The starting design is an antibody Fv modelled against the bacterial ferrous iron transport protein A.

Target: MKQNDAQKKTITLEDLQPGDEAIISGYSEEIADELRLLEMGLIIGSAVRMIRRAPLGDPLQIRIRGFDLSLRRNVARGILATPTPLK

Starting design: VH: EVKLEESGGGLVQPGGSMKLSCVASGITFSKYFVSWVRQSPEKGLEWVAEILPDMFAYATHYAASVKGRFTISRDDSKSSVYLQMNNLRPEDTGIYYCTTLSYKKGVSSYWGQGTSLTVSS VL: DIVLTQSPASLAVSLGQRATISCRASESLRGPRFDLLNWFQQRPGQPPKLLIYAADKLASGVPARFSGSGSGTDFSLNIHPMEEDDTAMYFCQQLYNFPRTFGGGTKLEIK

The two are predicted to dock like this:
Amino acid sequence: MKQNDAQKKTITLEDLQPGDEAIISGYSEEIADELRLLEMGLIIGSAVRMIRRAPLGDPLQIRIRGFDLSLRRNVARGILATPTPLK
Amino acid sequence: EVKLEESGGGLVQPGGSMKLSCVASGITFSKYFVSWVRQSPEKGLEWVAEILPDMFAYATHYAASVKGRFTISRDDSKSSVYLQMNNLRPEDTGIYYCTTLSYKKGVSSYWGQGTSLTVSS
Amino acid sequence: DIVLTQSPASLAVSLGQRATISCRASESLRGPRFDLLNWFQQRPGQPPKLLIYAADKLASGVPARFSGSGSGTDFSLNIHPMEEDDTAMYFCQQLYNFPRTFGGGTKLEIK
Repeated sequence: MKQNDAQKKTITLEDLQPGDEAIISGYSEEIADELRLLEMGLIIGSAVRMIRRAPLGDPLQIRIRGFDLSLRRNVARGILATPTPLK
Repeated sequence: EVKLEESGGGLVQPGGSMKLSCVASGITFSKYFVSWVRQSPEKGLEWVAEILPDMFAYATHYAASVKGRFTISRDDSKSSVYLQMNNLRPEDTGIYYCTTLSYKKGVSSYWGQGTSLTVSS
Repeated sequence: DIVLTQSPASLAVSLGQRATISCRASESLRGPRFDLLNWFQQRPGQPPKLLIYAADKLASGVPARFSGSGSGTDFSLNIHPMEEDDTAMYFCQQLYNFPRTFGGGTKLEIK
């Protein structure tokens, strides 16, 4: 499935606020290096949780599969996700 | 051609410190993660530490056996990765390799020749 | 930590025959699209060399007589036909989670 239906808003990981959760749904062409993303678990269908961002907004820290991972803002902007309602 | 070369190994007493270096050529180093992997007859291959490229904000990860004692760092302007090893134990003895994967034109691994560390009285 | 158990620890195979090496993971290595398991060959006196990535995909420059199979927790490396230069240690490695871990290795020899 490439994206959820038109009723769900597609966002990027950069759009998340601390505490938000989302399911990865796609990538921009610039960051679609699947194998590096795969090693970190940043692949379509993966659940992520936004933990915090540095004071200047870069990098972001997210949680995936039980470990924390830092991302540059431009990378987070290129990872598409669908917000997970209430948890 | 891609080359990785480790240096800095030697003999050290328990409780001592040592710093390993890994220098890369033939790749755009800043785009690659680098791992340290050690090898001994007793434990075989053991992943030690990894430093991610800039896209992951140079995040670091460590094996439980070395966390708090070892620090991995990188200097992309020098195409180098370092492993600062403190409070060394005999079980840290082995051959230390730096290694990465390239995803350009297929998938390949690159490994140095290794540098030997002996932790012994 | 994900434990990888290789079997057998040692294997002798006649030239031209099939060698099969197994790797079992303590938990599933399945990502959404492929299994995060690599195979390495280490010849005496040399660093390891990647043979197979993502469980069943050949690394660059690796001959087609090497193949990987399996999914989830059970994986195999096959070598057919066995050649003299295949005498080496073979290791599986998981990239599913941190810390990364290796199997204990399998020594392969010509019978």

Numbering runs sequentially along each chain. Heavy-chain CDR-H2 rests on target Leu37, Met40 and Leu69 and pairs with Arg72, while the light chain covers Leu38, Ile43, Arg65 and Phe67. Both chains reach the target's helical Glu39. All structures and outcomes here are computer predictions, not measurements. Each variant is compared with the parent sequence, the best design so far.

Heavy-chain Tyr103, in CDR-H3, lies against target Leu35 and Arg36 and hydrogen-bonds to Glu39. What does Tyr103Lys do?

Result: Predicted binding is essentially unchanged, and the parent stays. Lysine retains only the Leu35 contact, so the tyrosine's other interactions seem dispensable.

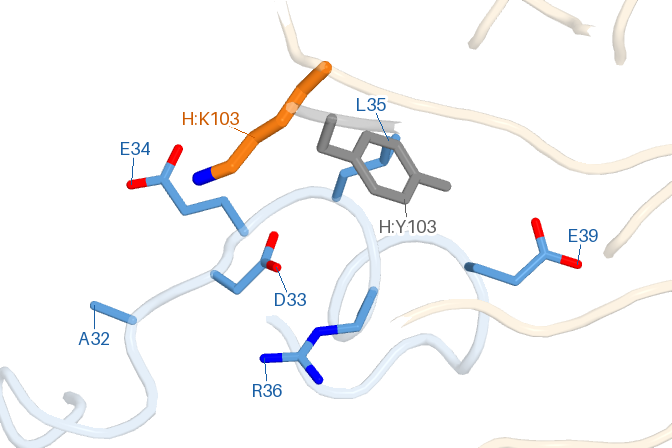
Heavy-chain Tyr103Lys near target Leu35, Arg36 and Glu39, with the old side chain gray, the new one orange and target residues blue. The close-ups each come from a single predicted structure, whose polar contacts are dashed; only those that persist from model to model count as bonds in the text.

Light-chain Arg33 forms a salt bridge with target Glu34, and light-chain Tyr96 meets Arg65 through packing and a backbone hydrogen bond. How do Arg33Phe and Tyr96Phe fare together?

Result: The calculation disfavors the pair, which is dropped. No reliable pose emerges, so contacts cannot explain the loss.

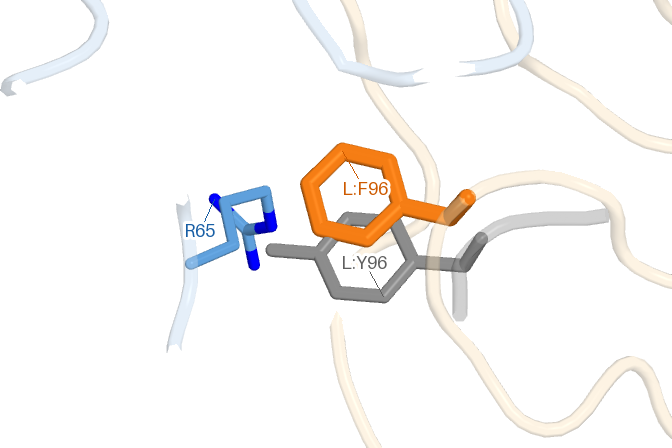
Light-chain Tyr96Phe beside target Arg65.

Heavy-chain Leu101 only grazes target Glu39. What if Leu101Phe accompanies light-chain Tyr96Arg, at the Arg65 contact?

Result: Predicted binding is reduced, and the parent stands. The pose is uncertain; repulsion between the arginines is possible, but so is crowding by phenylalanine.

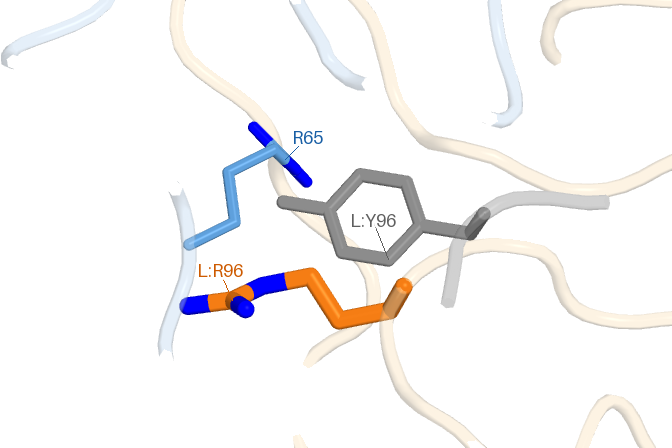
Light-chain Tyr96Arg beside target Arg65.

What happens when heavy-chain Tyr103Lys, beside target Leu35, is combined with light-chain Arg33Met, at the Glu34 salt bridge?

Result: The modelled interface holds about level, and neither substitution is kept. Methionine brushes target Ile43 and Ile44, while heavy-chain Leu101 gains contact with Leu35. The salt bridge appears inessential.

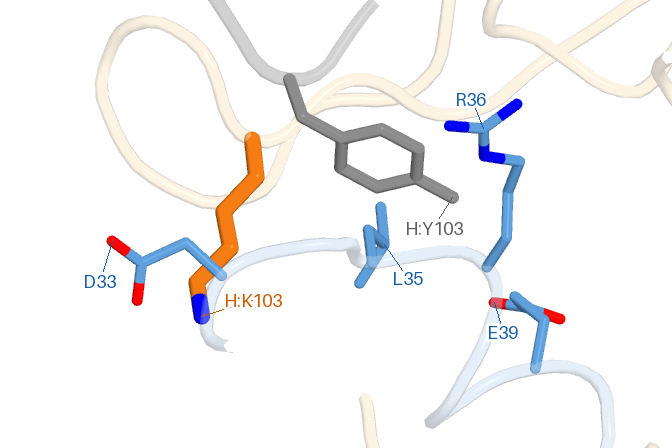
Heavy-chain Tyr103Lys with target Asp33, Leu35, Arg36 and Glu39.

Light-chain Leu36 touches target Leu38, and light-chain Phe98 sits against Met40 and Phe67. How does the design respond to Leu36Ile with Phe98Leu?

Result: Predicted binding barely moves, so the parent remains. Isoleucine just skims Leu38 and Arg65, and leucine keeps Phe67 but loses Met40. This lighter hydrophobic packing seems tolerated.

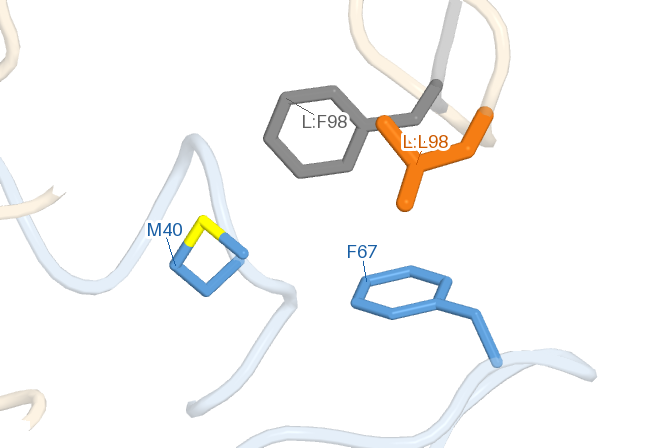
Light-chain Phe98Leu with target Met40 and Phe67.

Light-chain Leu95, in CDR-L3, rests against target Glu39. What follows from Leu95Lys?

Result: It is predicted to boost binding and is carried forward. Lysine preserves the packing and adds a salt bridge to Glu39, probably giving that carboxylate a better partner than leucine's hydrocarbon. The gain comes despite heavy-chain Lys31 losing its hydrogen bond to target Arg36.

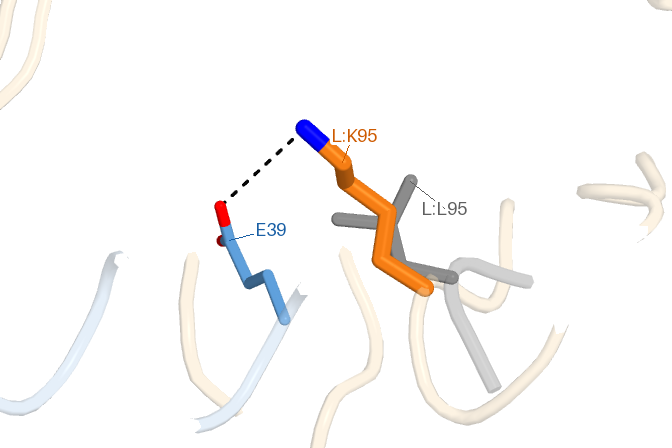
Light-chain Leu95Lys beside target Glu39.

Heavy-chain Tyr103 now touches target Asp33, Leu35, Arg36 and Glu39, and light-chain Tyr96 touches Ile43 and Arg65. What comes of Tyr103Ile with Tyr96Trp?

Result: Predicted binding is about the same, and the parent is retained. Isoleucine contacts only Leu35, while tryptophan preserves the Arg65 interactions. Gains elsewhere, including heavy-chain Phe56 reaching target Leu42 and Leu71, may offset the losses.

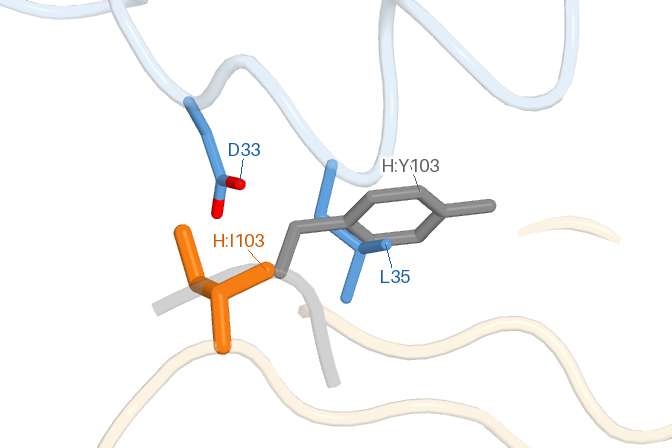
Heavy-chain Tyr103Ile near target Asp33 and Leu35, with the old binder superimposed on the new pose.

Suppose those same contacts of heavy-chain Tyr103 are altered by Tyr103Asp, while light-chain Phe98, on target Met40 and Phe67, undergoes Phe98Tyr. What is the effect?

Result: The modelled interface improves, and both substitutions join the parent sequence. Aspartate touches only Leu35, and tyrosine keeps the phenylalanine's partners. Heavy-chain Phe33 gains Glu39 and Phe56 gains Leu42 and Leu71, while the Glu34 salt bridge disappears. These contacts do not clearly explain the improvement or assign it to either substitution.

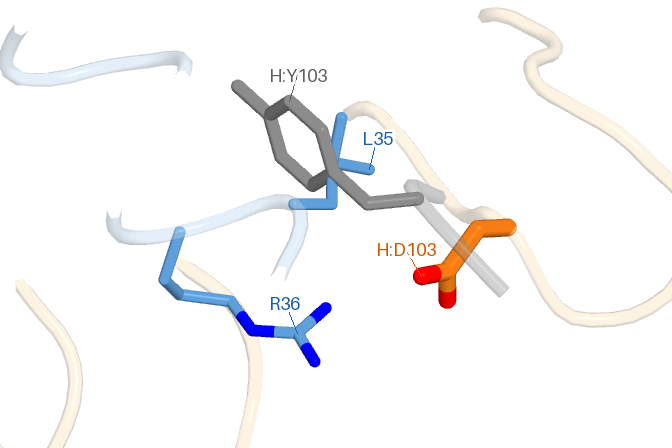
Heavy-chain Tyr103Asp near target Leu35 and Arg36, with the old binder superimposed on the new pose.

Heavy-chain Ala57 lies against target Pro59 and Arg72, and heavy-chain Ser102 scarcely reaches Leu35. How do Ala57Tyr and Ser102Leu perform?

Result: Binding is predicted to diminish, and both are discarded. Tyrosine adds Leu71 and a hydrogen bond to target Asp58, while leucine still only grazes Leu35. Heavy-chain Leu101 loses its packing on Glu39, but the cause of the decline is unclear.

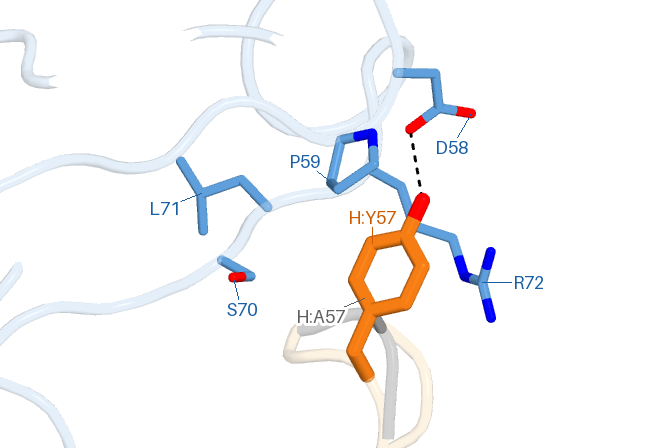
Heavy-chain Ala57Tyr with target Asp58, Pro59, Ser70, Leu71 and Arg72.

Heavy-chain Met55 contacts target Arg36, Leu37 and Val75 and bonds backbone to backbone with Arg72. Light-chain Pro32 covers Ile43, Gly45 and Ser46. What do Met55Leu and Pro32Ile bring?

Result: The modelled interface deteriorates sharply, so the parent stays. Leucine keeps Arg72 and Val75 but loses Arg36 and Leu37; isoleucine touches only Ile44. Methionine's flexible reach, proline's hold on loop shape, or both may matter.

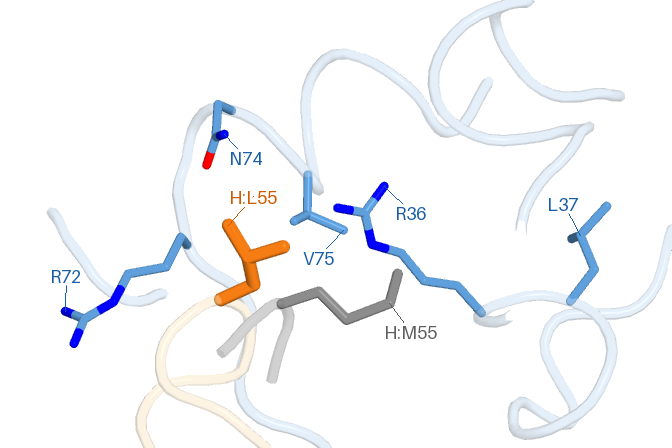
Heavy-chain Met55Leu with target Arg36, Leu37, Arg72, Asn74 and Val75.

Heavy-chain Asp54 makes a salt bridge and a backbone hydrogen bond with target Arg72, while light-chain Lys95 pairs with Glu39. What about Asp54Glu with Lys95His?

Result: Predicted binding falls, and neither is adopted. Glutamate keeps the salt bridge but loses the backbone bond. Histidine, usually uncharged, offers Glu39 a hydrogen bond in place of a salt bridge. Either loss could be responsible.

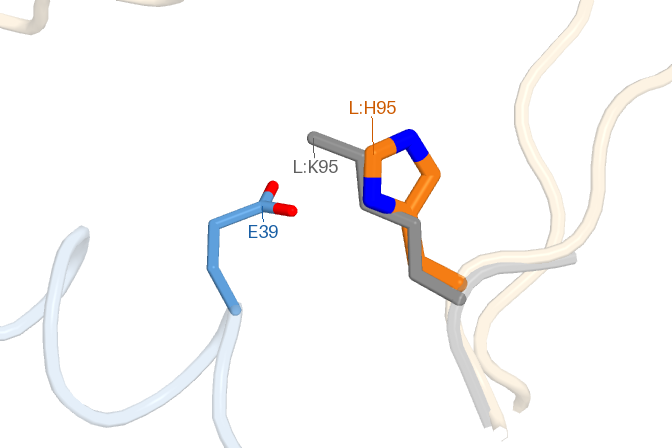
Light-chain Lys95His beside target Glu39.

Heavy-chain Leu101 touches target Glu39, and heavy-chain Asp103 touches Leu35. Where do Leu101Met and Asp103Ser lead?

Result: This variant is disfavored by the calculation and set aside. Serine retains Leu35, methionine hardly meets Glu39, and light-chain Tyr53 loses target Leu38. Removing a negative charge near target Arg36 might contribute, although Asp103 shows no salt bridge.

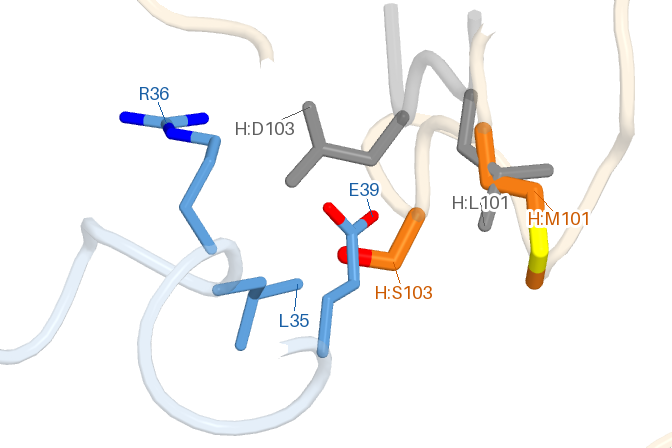
Heavy-chain Asp103Ser and Leu101Met with target Leu35, Arg36 and Glu39.

How does heavy-chain Asp103Leu, at the target Leu35 contact, combine with light-chain Tyr96Phe, at Arg65?

Result: Predicted binding is reduced, leaving the parent in place. Both new residues keep the old contacts, which therefore offer no explanation. The missing carboxylate or hydroxyl might matter.

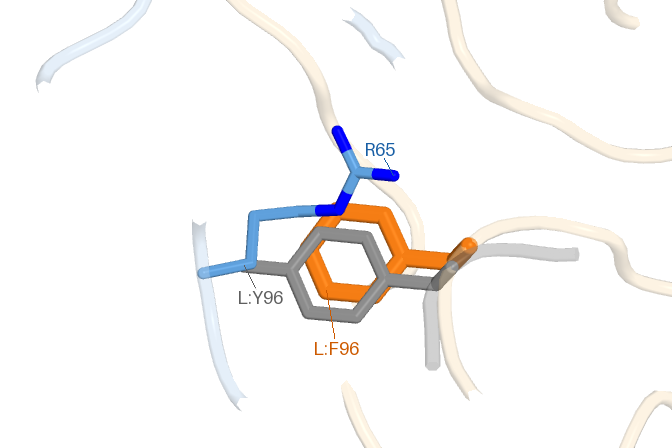
Light-chain Tyr96Phe next to target Arg65.

Light-chain Leu36 now only skims target Leu38, Gly41 and Arg65, while heavy-chain Leu101 rests on Glu39. What happens with Leu36Tyr and Leu101Thr?

Result: Predicted binding is improved, and both are kept. Tyrosine packs against Gly41 and Arg65 and hydrogen-bonds to Arg65 and the Leu38 backbone; threonine barely reaches Glu39. A longer, hydroxyl-tipped side chain plausibly bridges a gap that leucine and isoleucine cannot, though its contribution is not isolated.

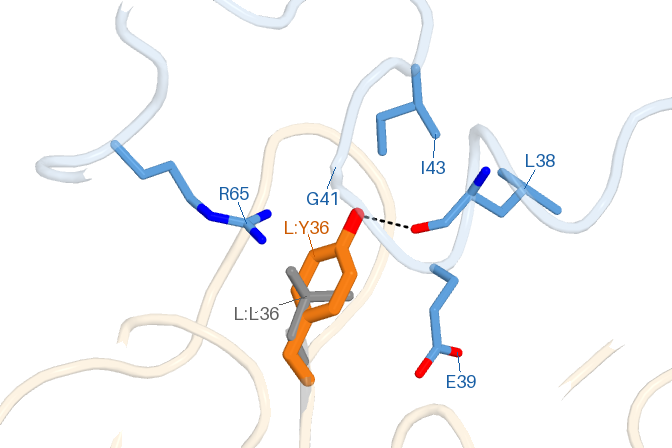
Light-chain Leu36Tyr with target Leu38, Glu39, Gly41, Ile43 and Arg65.

Heavy-chain Leu52 sits on target Met40, and heavy-chain Ala57 on Pro59. What is the outcome of Leu52Glu with Ala57Ser?

Result: The calculation strongly disfavors this variant, and it is dropped. There is no dependable pose to inspect. Burying a charge against hydrophobic Met40 is a likely cost, though serine may share the blame.

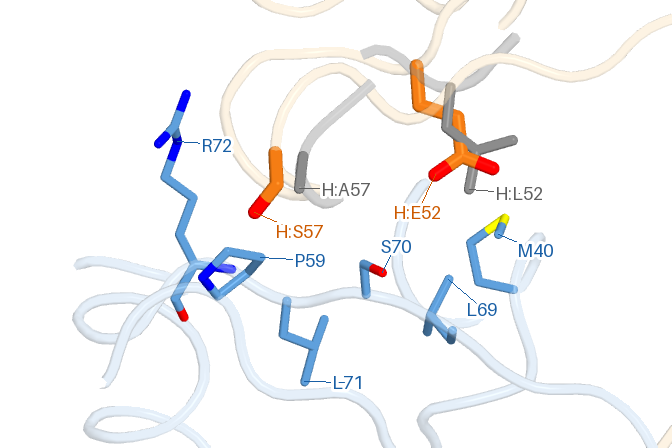
Heavy-chain Leu52Glu and Ala57Ser with target Met40, Pro59, Leu69, Ser70, Leu71 and Arg72.

Heavy-chain Val107 just brushes target Leu35, and light-chain Phe34 contacts Leu38 and Ile43. How do Val107Ile and Phe34Tyr do?

Result: The modelled interface improves, and both are adopted. Isoleucine now packs against Leu35, while tyrosine keeps Leu38 but loses Ile43. Isoleucine's extra carbon may fill a hydrophobic gap, though the substitutions are not tested separately.

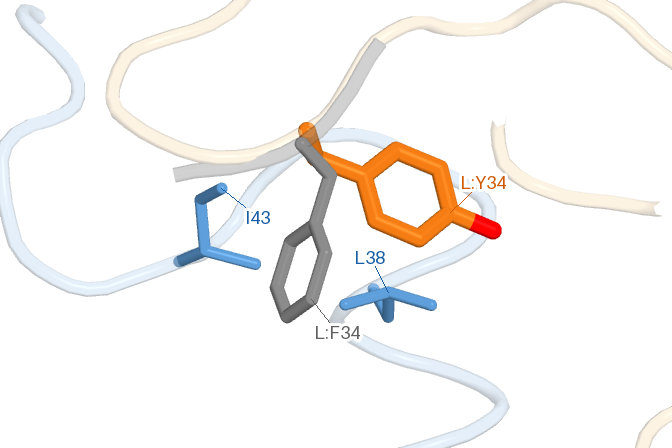
Light-chain Phe34Tyr with target Leu38 and Ile43.

That variant is the overall best, with a confidently modelled interface and predicted binding far above the start. It carries heavy-chain Leu101Thr, Tyr103Asp and Val107Ile, and light-chain Phe34Tyr, Leu36Tyr, Leu95Lys and Phe98Tyr.

Final design: VH: EVKLEESGGGLVQPGGSMKLSCVASGITFSKYFVSWVRQSPEKGLEWVAEILPDMFAYATHYAASVKGRFTISRDDSKSSVYLQMNNLRPEDTGIYYCTTTSDKKGISSYWGQGTSLTVSS VL: DIVLTQSPASLAVSLGQRATISCRASESLRGPRYDYLNWFQQRPGQPPKLLIYAADKLASGVPARFSGSGSGTDFSLNIHPMEEDDTAMYFCQQKYNYPRTFGGGTKLEIK

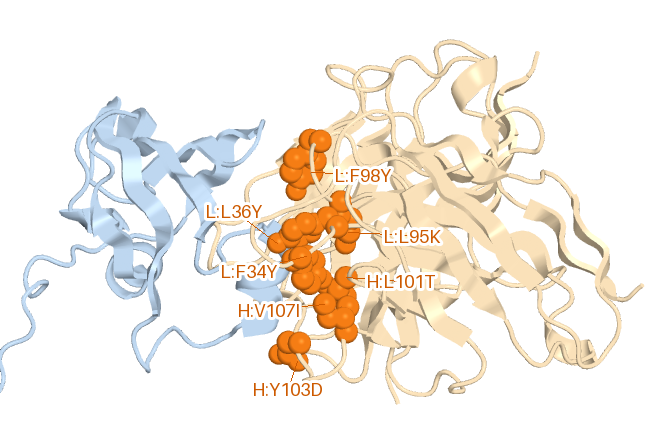
The whole final complex, with the target pale blue, the binder pale orange and side chains that differ from the start as orange spheres.

For this target, the predictions most clearly favor a positive partner for Glu39, supplied by light-chain Lys95. They also favor nonpolar cover for target Leu35, Leu37 and Met40, from heavy-chain Ile107, Met55, Phe56 and Leu52, and aspartate at heavy-chain 54 facing Arg72. Tyrosines at light-chain 34, 36, 96 and 98 suit the surface formed by target Leu38, Arg65 and Phe67, combining packing with hydrogen bonding. Heavy-chain Asp103 features in the favored designs for unclear reasons, while a salt bridge to target Glu34 appears optional.

The predictions argue most strongly against variants that put a charge at heavy-chain 52 or replace heavy-chain Met55 and light-chain Pro32. They also discourage bulk at heavy-chain 57, phenylalanine or arginine at light-chain 96, and disturbing the pairings with target Glu39 and Arg72. Each of these warnings comes from paired substitutions, so the blame on any single position remains tentative.